Researcher: What is the target?

Modeller: A DUF309 domain-containing protein from Rhodobacterales. The site spans helices and neighbouring loops, mixing hydrophobic and charged side chains. All structures and outcomes here are computed predictions, not measurements.

Researcher: The target sequence is MPALIYPDYAYVPGRTPRHPESLFEALRKSVGADGIPERLMETPAWIAGLSYLEEGFFWEAHEVLEPVWVALAPGSDERELVQALIQLANACLKREMGRPQAVLRICEKTRAHLNSIRVARVMGQSLSDLQETVQALENQAHRDMPNWQENAK

The starting binder, a nanobody, is QVQLQESGGGLVQAGGSLRLSCAASGNLFFLSDLGWYRQAPGKERELVAGIDIDERTNYADSVKGRFTISRDNAKNTVYLQMNSLKPEDTAVYYCAVKRKSILRAGSSSEYWGQGTQVTVSS

The two are predicted to dock like this:
């Protein structure tokens, strides 16, 4: 069984070295092909992906969540949720890279995925909690925009 | 994990000014509520100033108009500008970071700096 890995640093393109390519291979390969959400939630990839998100390892979260997303059925709420989690990780990564316009664009896409889900909770994740986080990230990105001094009074 | 490093403390005469800085390492500073607390000998730690993720501020009555909290999310740093210092401001000053959860809105983790001494002589 693959062990959960916390790298010494979170990869941020342009600011840190890249991780060795093989570092996450065991986690990624922990995802089978069966696509059953309850089984996917037991995989090291899923468990690590959520932990990486919460601890600010955004690129790493994307890497290990991608095979979970691939395994889920197209059109399912579960696949929409995991896609939203991946996009949230991407938005946070762009925030770390100092790219507020990209953050806004990705937050809009993230919200669209979340809005397509009509139930309160999917794969253990609260939709309203995720939407609240997306809103907070979006609000900060607006403040971070160059010349956002706004012309309003 | 979040590591906090305060700086800017020291000895100053009454009426003087100091600027405290608290640099945070680690991730997710931008999703954190931030605060400065102080503790004088024999007293309980008290909130001096806070600033939330939306940059809304709050101050203890004893420091209103004299102290200003600010944040620089690009530098992962929170500041406390202390003007018109009084001997009763003498204390160890701590920065605190309340990091919000990305997945569970309303959950947070709290981190504290080691503190920096501010001494105001009359």
């Amino acid at each position: 069984m693959p062990a959960l890995i916390y790298p010494d640093y979170a990869y941020v393109p342009g600011r840190t070295p890249r991780h060795p390519e093989s570092l996450f291979e065991a986690l990624r390969k922990s995802v089978g092909a069966d696509g059953i959400p309850e089984r996917l939630m037991e995989t090291p990839a899923w468990i690590a992906g959520l932990s990486y998100l919460e601890e600010g390892f955004f690129w790493e979260a994307h890497e290990v969540l991608e095979p979970v997303w691939v395994a889920l059925a197209p059109g399912s709420d579960e696949r929409e949720l995991v896609q939203a989690l991946i996009q949230l990780a991407n938005a946070c990564l762009k925030r770390e890279m100092g790219r507020p316009q990209a953050v806004l664009r990705i937050c809009e896409k993230t919200r669209a995925h979340l809005n397509s889900i009509r139930v309160a909770r999917v794969m253990g994740q609260s939709l309203s909690d995720l939407q609240e986080t997306v809103q907070a990230l979006e609000n900060q990105a607006h403040r971070d925009m160059p010349n956002w001094q706004e012309n309003a009074k | 994990q979040v590591q906090l490093q305060e700086s800017g403390g020291g000895l100053v005469q009454a009426g003087g000014s100091l600027r405290l800085s608290c640099a945070a390492s680690g991730n997710l500073f931008f999703l954190s509520d931030l605060g400065w607390y102080r503790q004088a000998p024999g007293k309980e730690r008290e909130l001096v100033a806070g600033i939330d993720i939306d940059e809304r501020t709050n101050y203890a009555d004893s420091v209103k108009g004299r102290f200003t909290i600010s944040r620089d999310n690009a530098k992962n740093t929170v500041y406390l500008q202390m003007n018109s210092l009084k001997p009763e401001d003498t204390a160890v000053y701590y920065c605190a970071v309340k990091r919000k959860s990305i997945l569970r809105a309303g959950s947070s983790s709290e981190y504290w700096g080691q503190g920096t001494q501010v001494t105001v002589s009359s």

Numbering runs sequentially along each chain, with no antibody scheme. Is there any binding penalty from changing the binder's Arg99 to His, Ser101 to His and Ile102 to Tyr?

Modeller: Yes, a large predicted penalty. These CDR3 residues originally make a salt bridge to target Glu55, a hydrogen bond to Glu54, and hydrophobic contacts with Leu53, Phe58 and Leu88, respectively. The variant has no reliable pose, and no single mutation can be blamed.

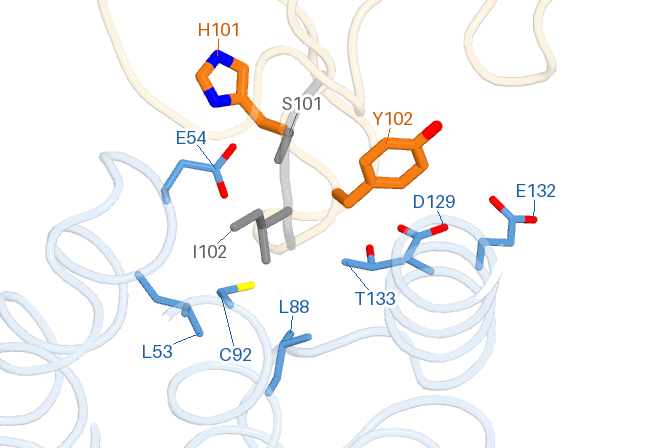
Ile102 to Tyr and Ser101 to His near target Leu53, Glu54 and Leu88, with old side chains gray, new ones orange and target residues blue. Dashes in these pictures mark polar contacts in a single prediction; the text goes by what most predictions agree on, which may be fewer bonds.

Researcher: Rate Leu28 to Phe, Arg99 to Ser and Ser101 to Ala as a modification.

Modeller: Harmful, most likely. In CDR1, Phe28 keeps leucine's contact with target Phe58 and trades Gly56 for Glu54. Ser99 and Ala101 give up the bonds to target Glu55 and Glu54, which may outweigh a new salt bridge from binder Lys100 to target Glu132.

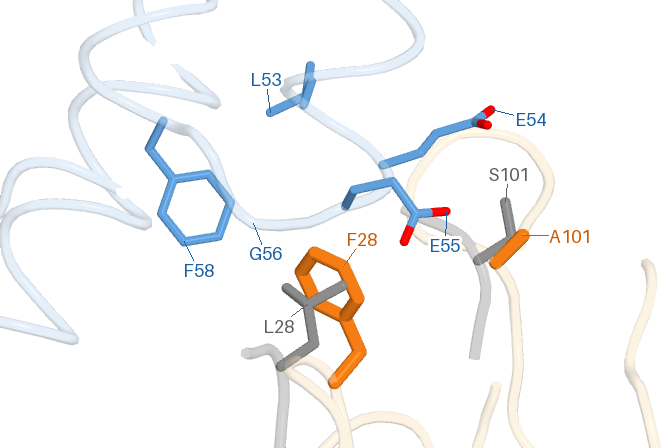
Leu28 to Phe and Ser101 to Ala near target Glu54, Gly56 and Phe58.

Researcher: Do Phe30 to Trp, Asp54 to Trp and Ile102 to Arg disrupt association?

Modeller: Yes, severely: no dependable complex is predicted. Originally, Phe30 in CDR1 rests against target Arg95, Leu137 and Gln140, and Asp54 in CDR2 pairs with target Arg143. Arg102 would bring charge into a hydrophobic patch, though its share of the damage is unknown.

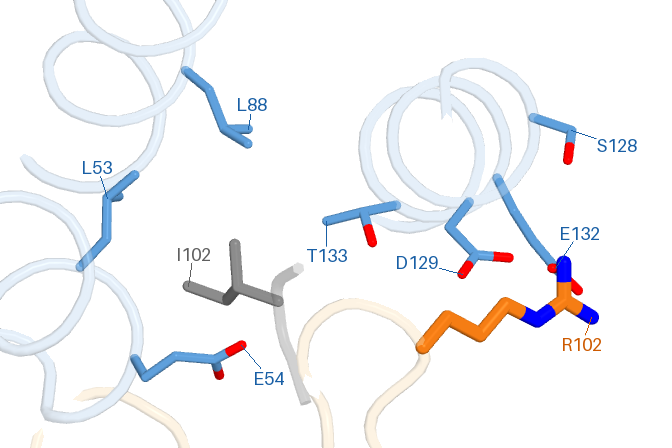
Ile102 to Arg, overlaid on the earlier pose, near target Leu53, Leu88 and Thr133.

Researcher: With Asn27 to Gly, Asp54 to Arg and Arg99 to Leu, would the binder hold on more firmly?

Modeller: No, far less firmly, the prediction says. Together they remove both salt bridges and the CDR1 side chain that hydrogen-bonds to the backbone of target Glu55 and Gly56. No convincing pose emerges.

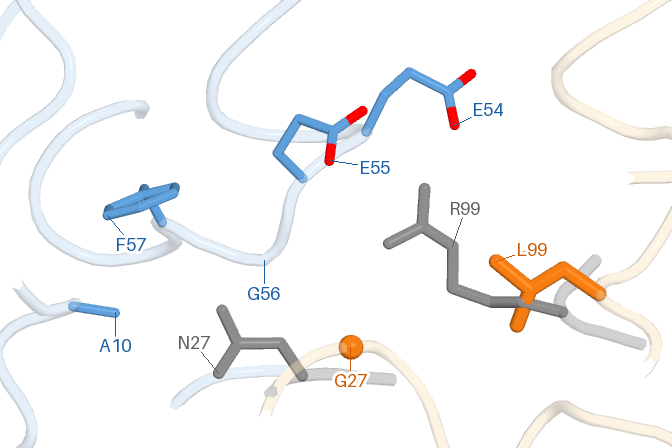
Asn27 to Gly and Arg99 to Leu, overlaid on the earlier pose, near target Glu55 and Gly56.

Researcher: With Asp54 to Lys alone, is binding tightened or loosened?

Modeller: Loosened, in the model. Lysine finds no lasting partner, and reversing the charge removes the salt bridge to target Arg143, which probably helps hold this pose.

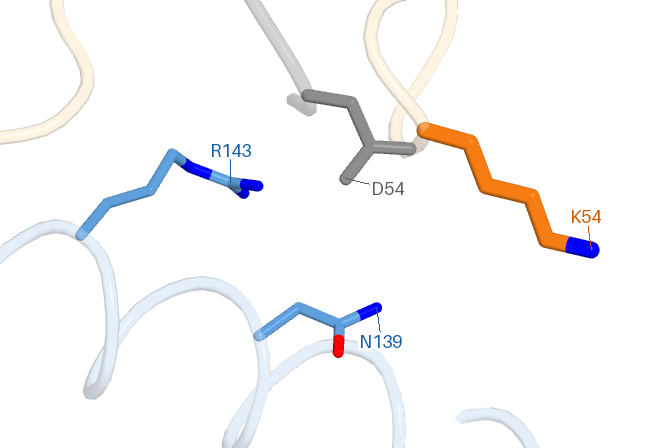
Asp54 to Lys near target Asn139 and Arg143.

Researcher: Would Phe30 to Glu make the binder better?

Modeller: Probably not; it looks much worse. The ring's packing against target Arg95, Leu137 and Gln140 disappears, and the new carboxylate lands near target Glu96, where repulsion is likely. The starting design remains the running best.

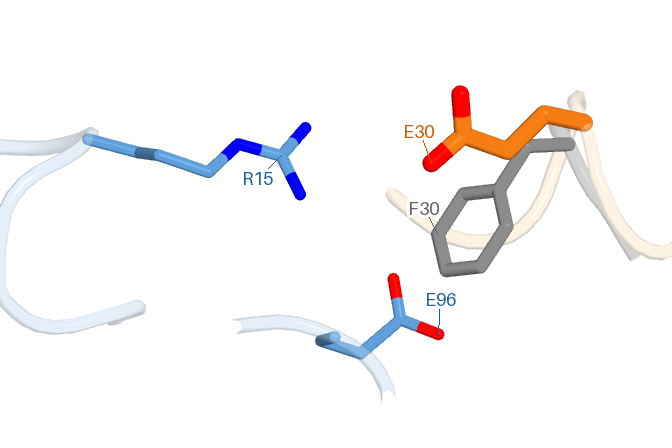
Phe30 to Glu near target Arg15 and Glu96, with the old binder overlaid on the new pose.

Researcher: Any binding penalty from Leu31 to Gly?

Modeller: None; it's a predicted bonus, and this becomes the running best. The CDR1 leucine only grazes target Ala136 and Gln140. With glycine, which just brushes Arg95 and Glu96, the pose shifts. Binder Phe30 moves onto target Arg15 and Glu96, and binder Asn27 reaches target Phe57. Less bulk or more backbone freedom may let the loop settle differently.

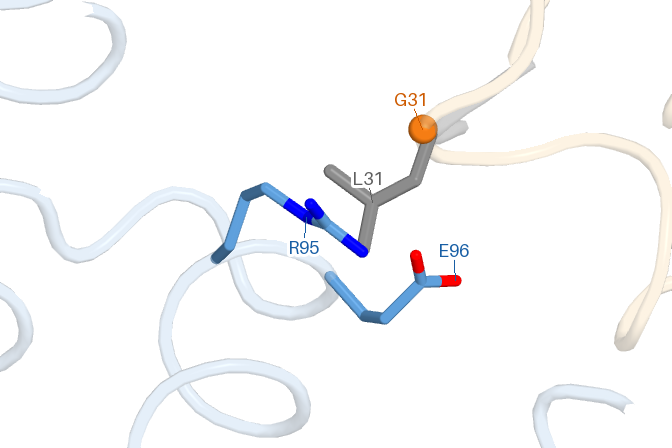
Leu31 to Gly near target Arg95 and Glu96, with the old binder overlaid on the new pose.

Researcher: Rate Ala105 to Pro on that background.

Modeller: Likely harmful. Both residues lie against target Asp129 and Glu132, so the contacts don't explain it. Proline may constrain CDR3 unfavorably.

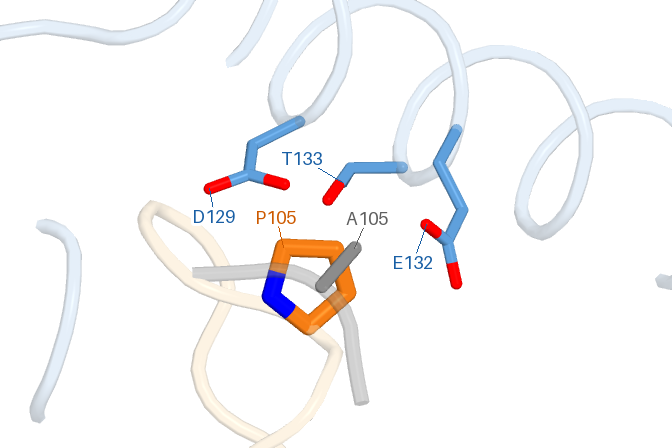
Ala105 to Pro near target Asp129 and Glu132.

Researcher: Does Phe30 to Glu disrupt association with Gly31 in place?

Modeller: No, association is predicted to improve, and the mutation is kept. Position 30 leaves target Arg15 and Glu96 to lie along Arg95 and hydrogen-bond to Gln140, although acidic Asp144 is close. Binder Val2 also gains contacts with target Glu55 and Phe57. Gly31 apparently lets glutamate find partners it misses on the starting design.

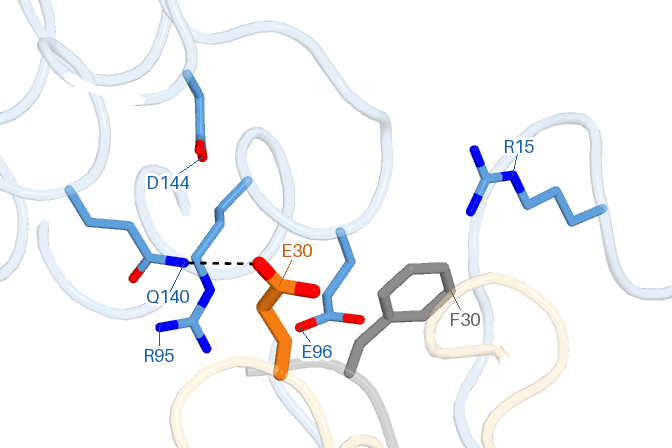
Phe30 to Glu near target Arg95, Gln140 and Asp144.

Researcher: With Ile102 to Phe, would the binder hold on more firmly?

Modeller: No, less firmly, as modelled. The ring keeps isoleucine's contacts with target Leu53, Phe58 and Leu88 and adds packing against Glu54, Cys92 and Thr133. However, binder Asn27 loses a hydrogen bond to target Gly56. The extra bulk may fit less comfortably despite touching more.

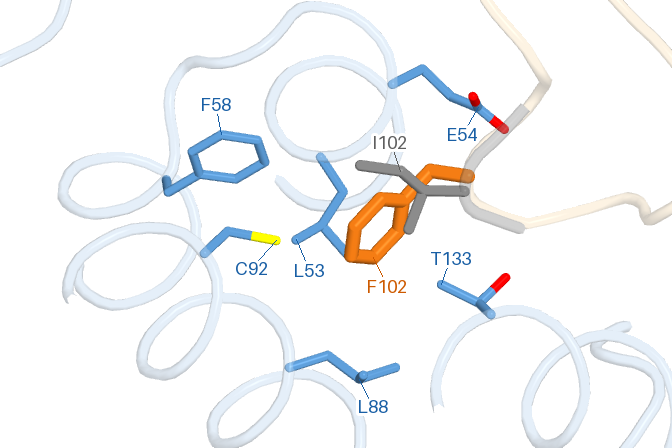
Ile102 to Phe among target Leu53, Phe58, Leu88 and Cys92.

Researcher: With Tyr111 to Arg, is binding tightened or loosened?

Modeller: Seemingly neither, in the prediction. This CDR3 position exchanges packing against target Glu55 for a salt bridge to it, perhaps an even trade. Tyrosine stays.

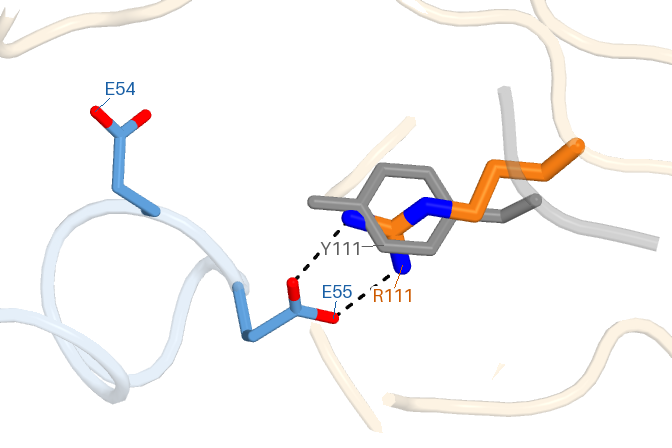
Tyr111 to Arg near target Glu54 and Glu55.

Researcher: Would Leu28 to Tyr, Glu30 to Tyr and Leu103 to Ile make the binder better?

Modeller: Probably not; it looks far worse. Tyr28 adds a hydrogen bond to the backbone of target Glu55, but Tyr30 exchanges Arg95 and Gln140 for Glu96. In CDR3, Ile103 keeps target Glu54 while trading Leu50 for Leu130. Binder Val2 loses its contacts too. The three effects can't be separated.

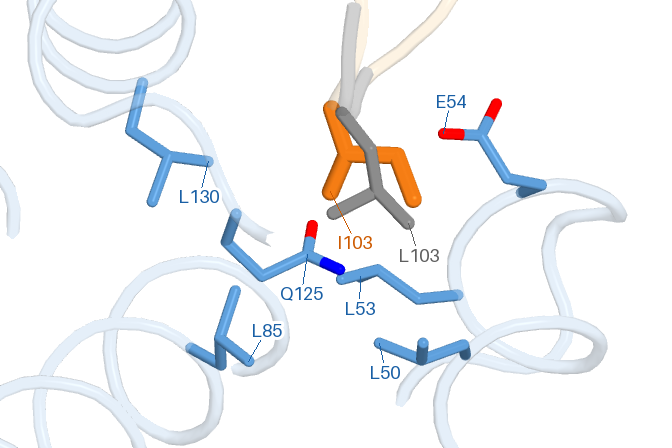
Leu103 to Ile near target Leu50, Glu54 and Leu130.

Researcher: Any binding penalty from Ile102 to Thr?

Modeller: Yes, a heavy predicted one, with no trustworthy pose. Threonine is branched like isoleucine but smaller and polar, so it probably serves target Leu53, Phe58 and Leu88 poorly.

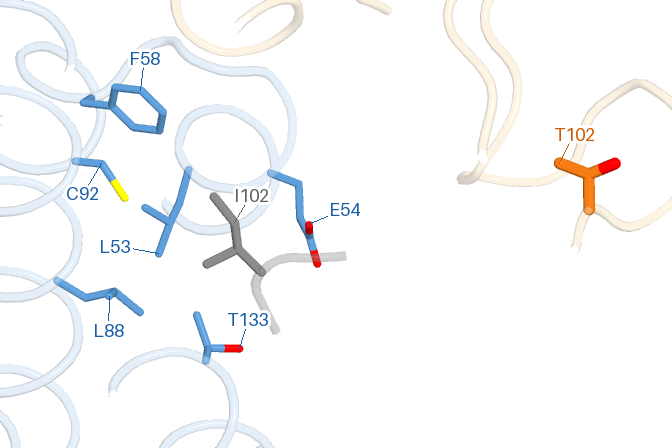
Ile102 to Thr, overlaid on the earlier pose, near target Leu53, Phe58 and Leu88.

Researcher: Rate Gly26 to Tyr.

Modeller: Very harmful, most likely. This CDR1 glycine only skims the target, whereas tyrosine presses against Tyr9, Ala10 and Phe57. Binder Ser25 and Val2 lose their backbone hydrogen bonds to target Ala10 and Glu55, suggesting that the ring displaces its neighbours.

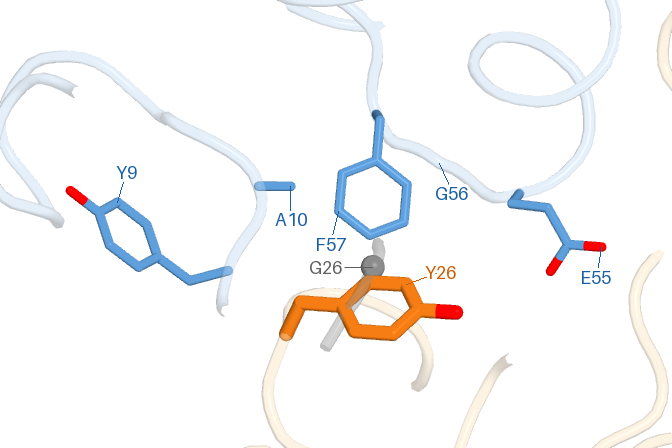
Gly26 to Tyr near target Tyr9, Ala10 and Phe57.

Researcher: Do Leu34 to Val, Ser101 to Leu and Ser109 to Lys disrupt association?

Modeller: No, predicted association improves, and all three are kept. Position 34 in CDR1 has no stable target contact either way. Leu101 packs against target Glu54 in place of serine's hydrogen bond, and Lys109 gives a previously unengaged CDR3 position a salt bridge to target Glu55. Binder Tyr111 gains a hydrogen bond to Glu55, while binder Glu30 loses its bond to target Gln140. No mutation can be credited alone.

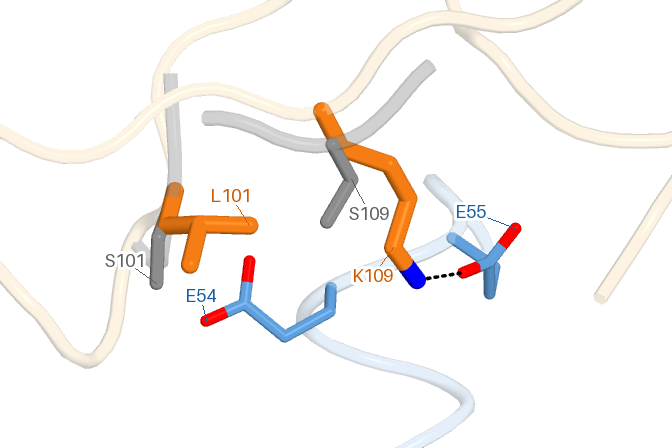
Ser101 to Leu and Ser109 to Lys near target Glu54 and Glu55.

Researcher: Which design is best overall?

Modeller: That one, carrying Glu30, Gly31, Val34, Leu101 and Lys109. It is predicted to be far better than the start, with a confidently modelled interface.

Its sequence is QVQLQESGGGLVQAGGSLRLSCAASGNLFEGSDVGWYRQAPGKERELVAGIDIDERTNYADSVKGRFTISRDNAKNTVYLQMNSLKPEDTAVYYCAVKRKLILRAGSSKEYWGQGTQVTVSS

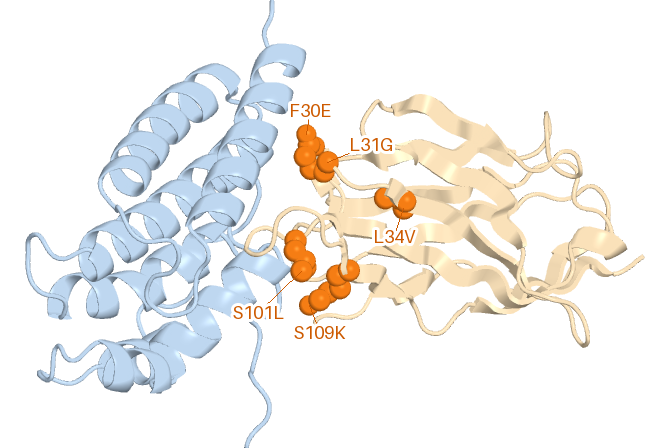
The final complex, with the target pale blue, the binder pale orange and side chains that differ from the start as orange spheres.

Researcher: What does this target want from a binder?

Modeller: The predictions favor a medium-sized hydrophobic side chain at binder 102, against target Leu53 and Leu88; isoleucine beats both phenylalanine and threonine. Beside it, binder Leu103 covers target Leu50, and both residues hydrogen-bond through their backbones to target Glu54. Basic or hydrogen-bonding side chains at binder 99, 109 and 111 complement target Glu54 and Glu55, though an added salt bridge need not help.

Binder Val2, Ser25 and Asn27 hold the target's backbone at Glu55, Ala10 and Gly56. Glycine is favored at binder 26 and 31, and glutamate at 30 only alongside Gly31. The predictions discourage a bulky ring at 26, proline at 105 and, in the starting pose, a positive charge at binder 54 facing target Arg143.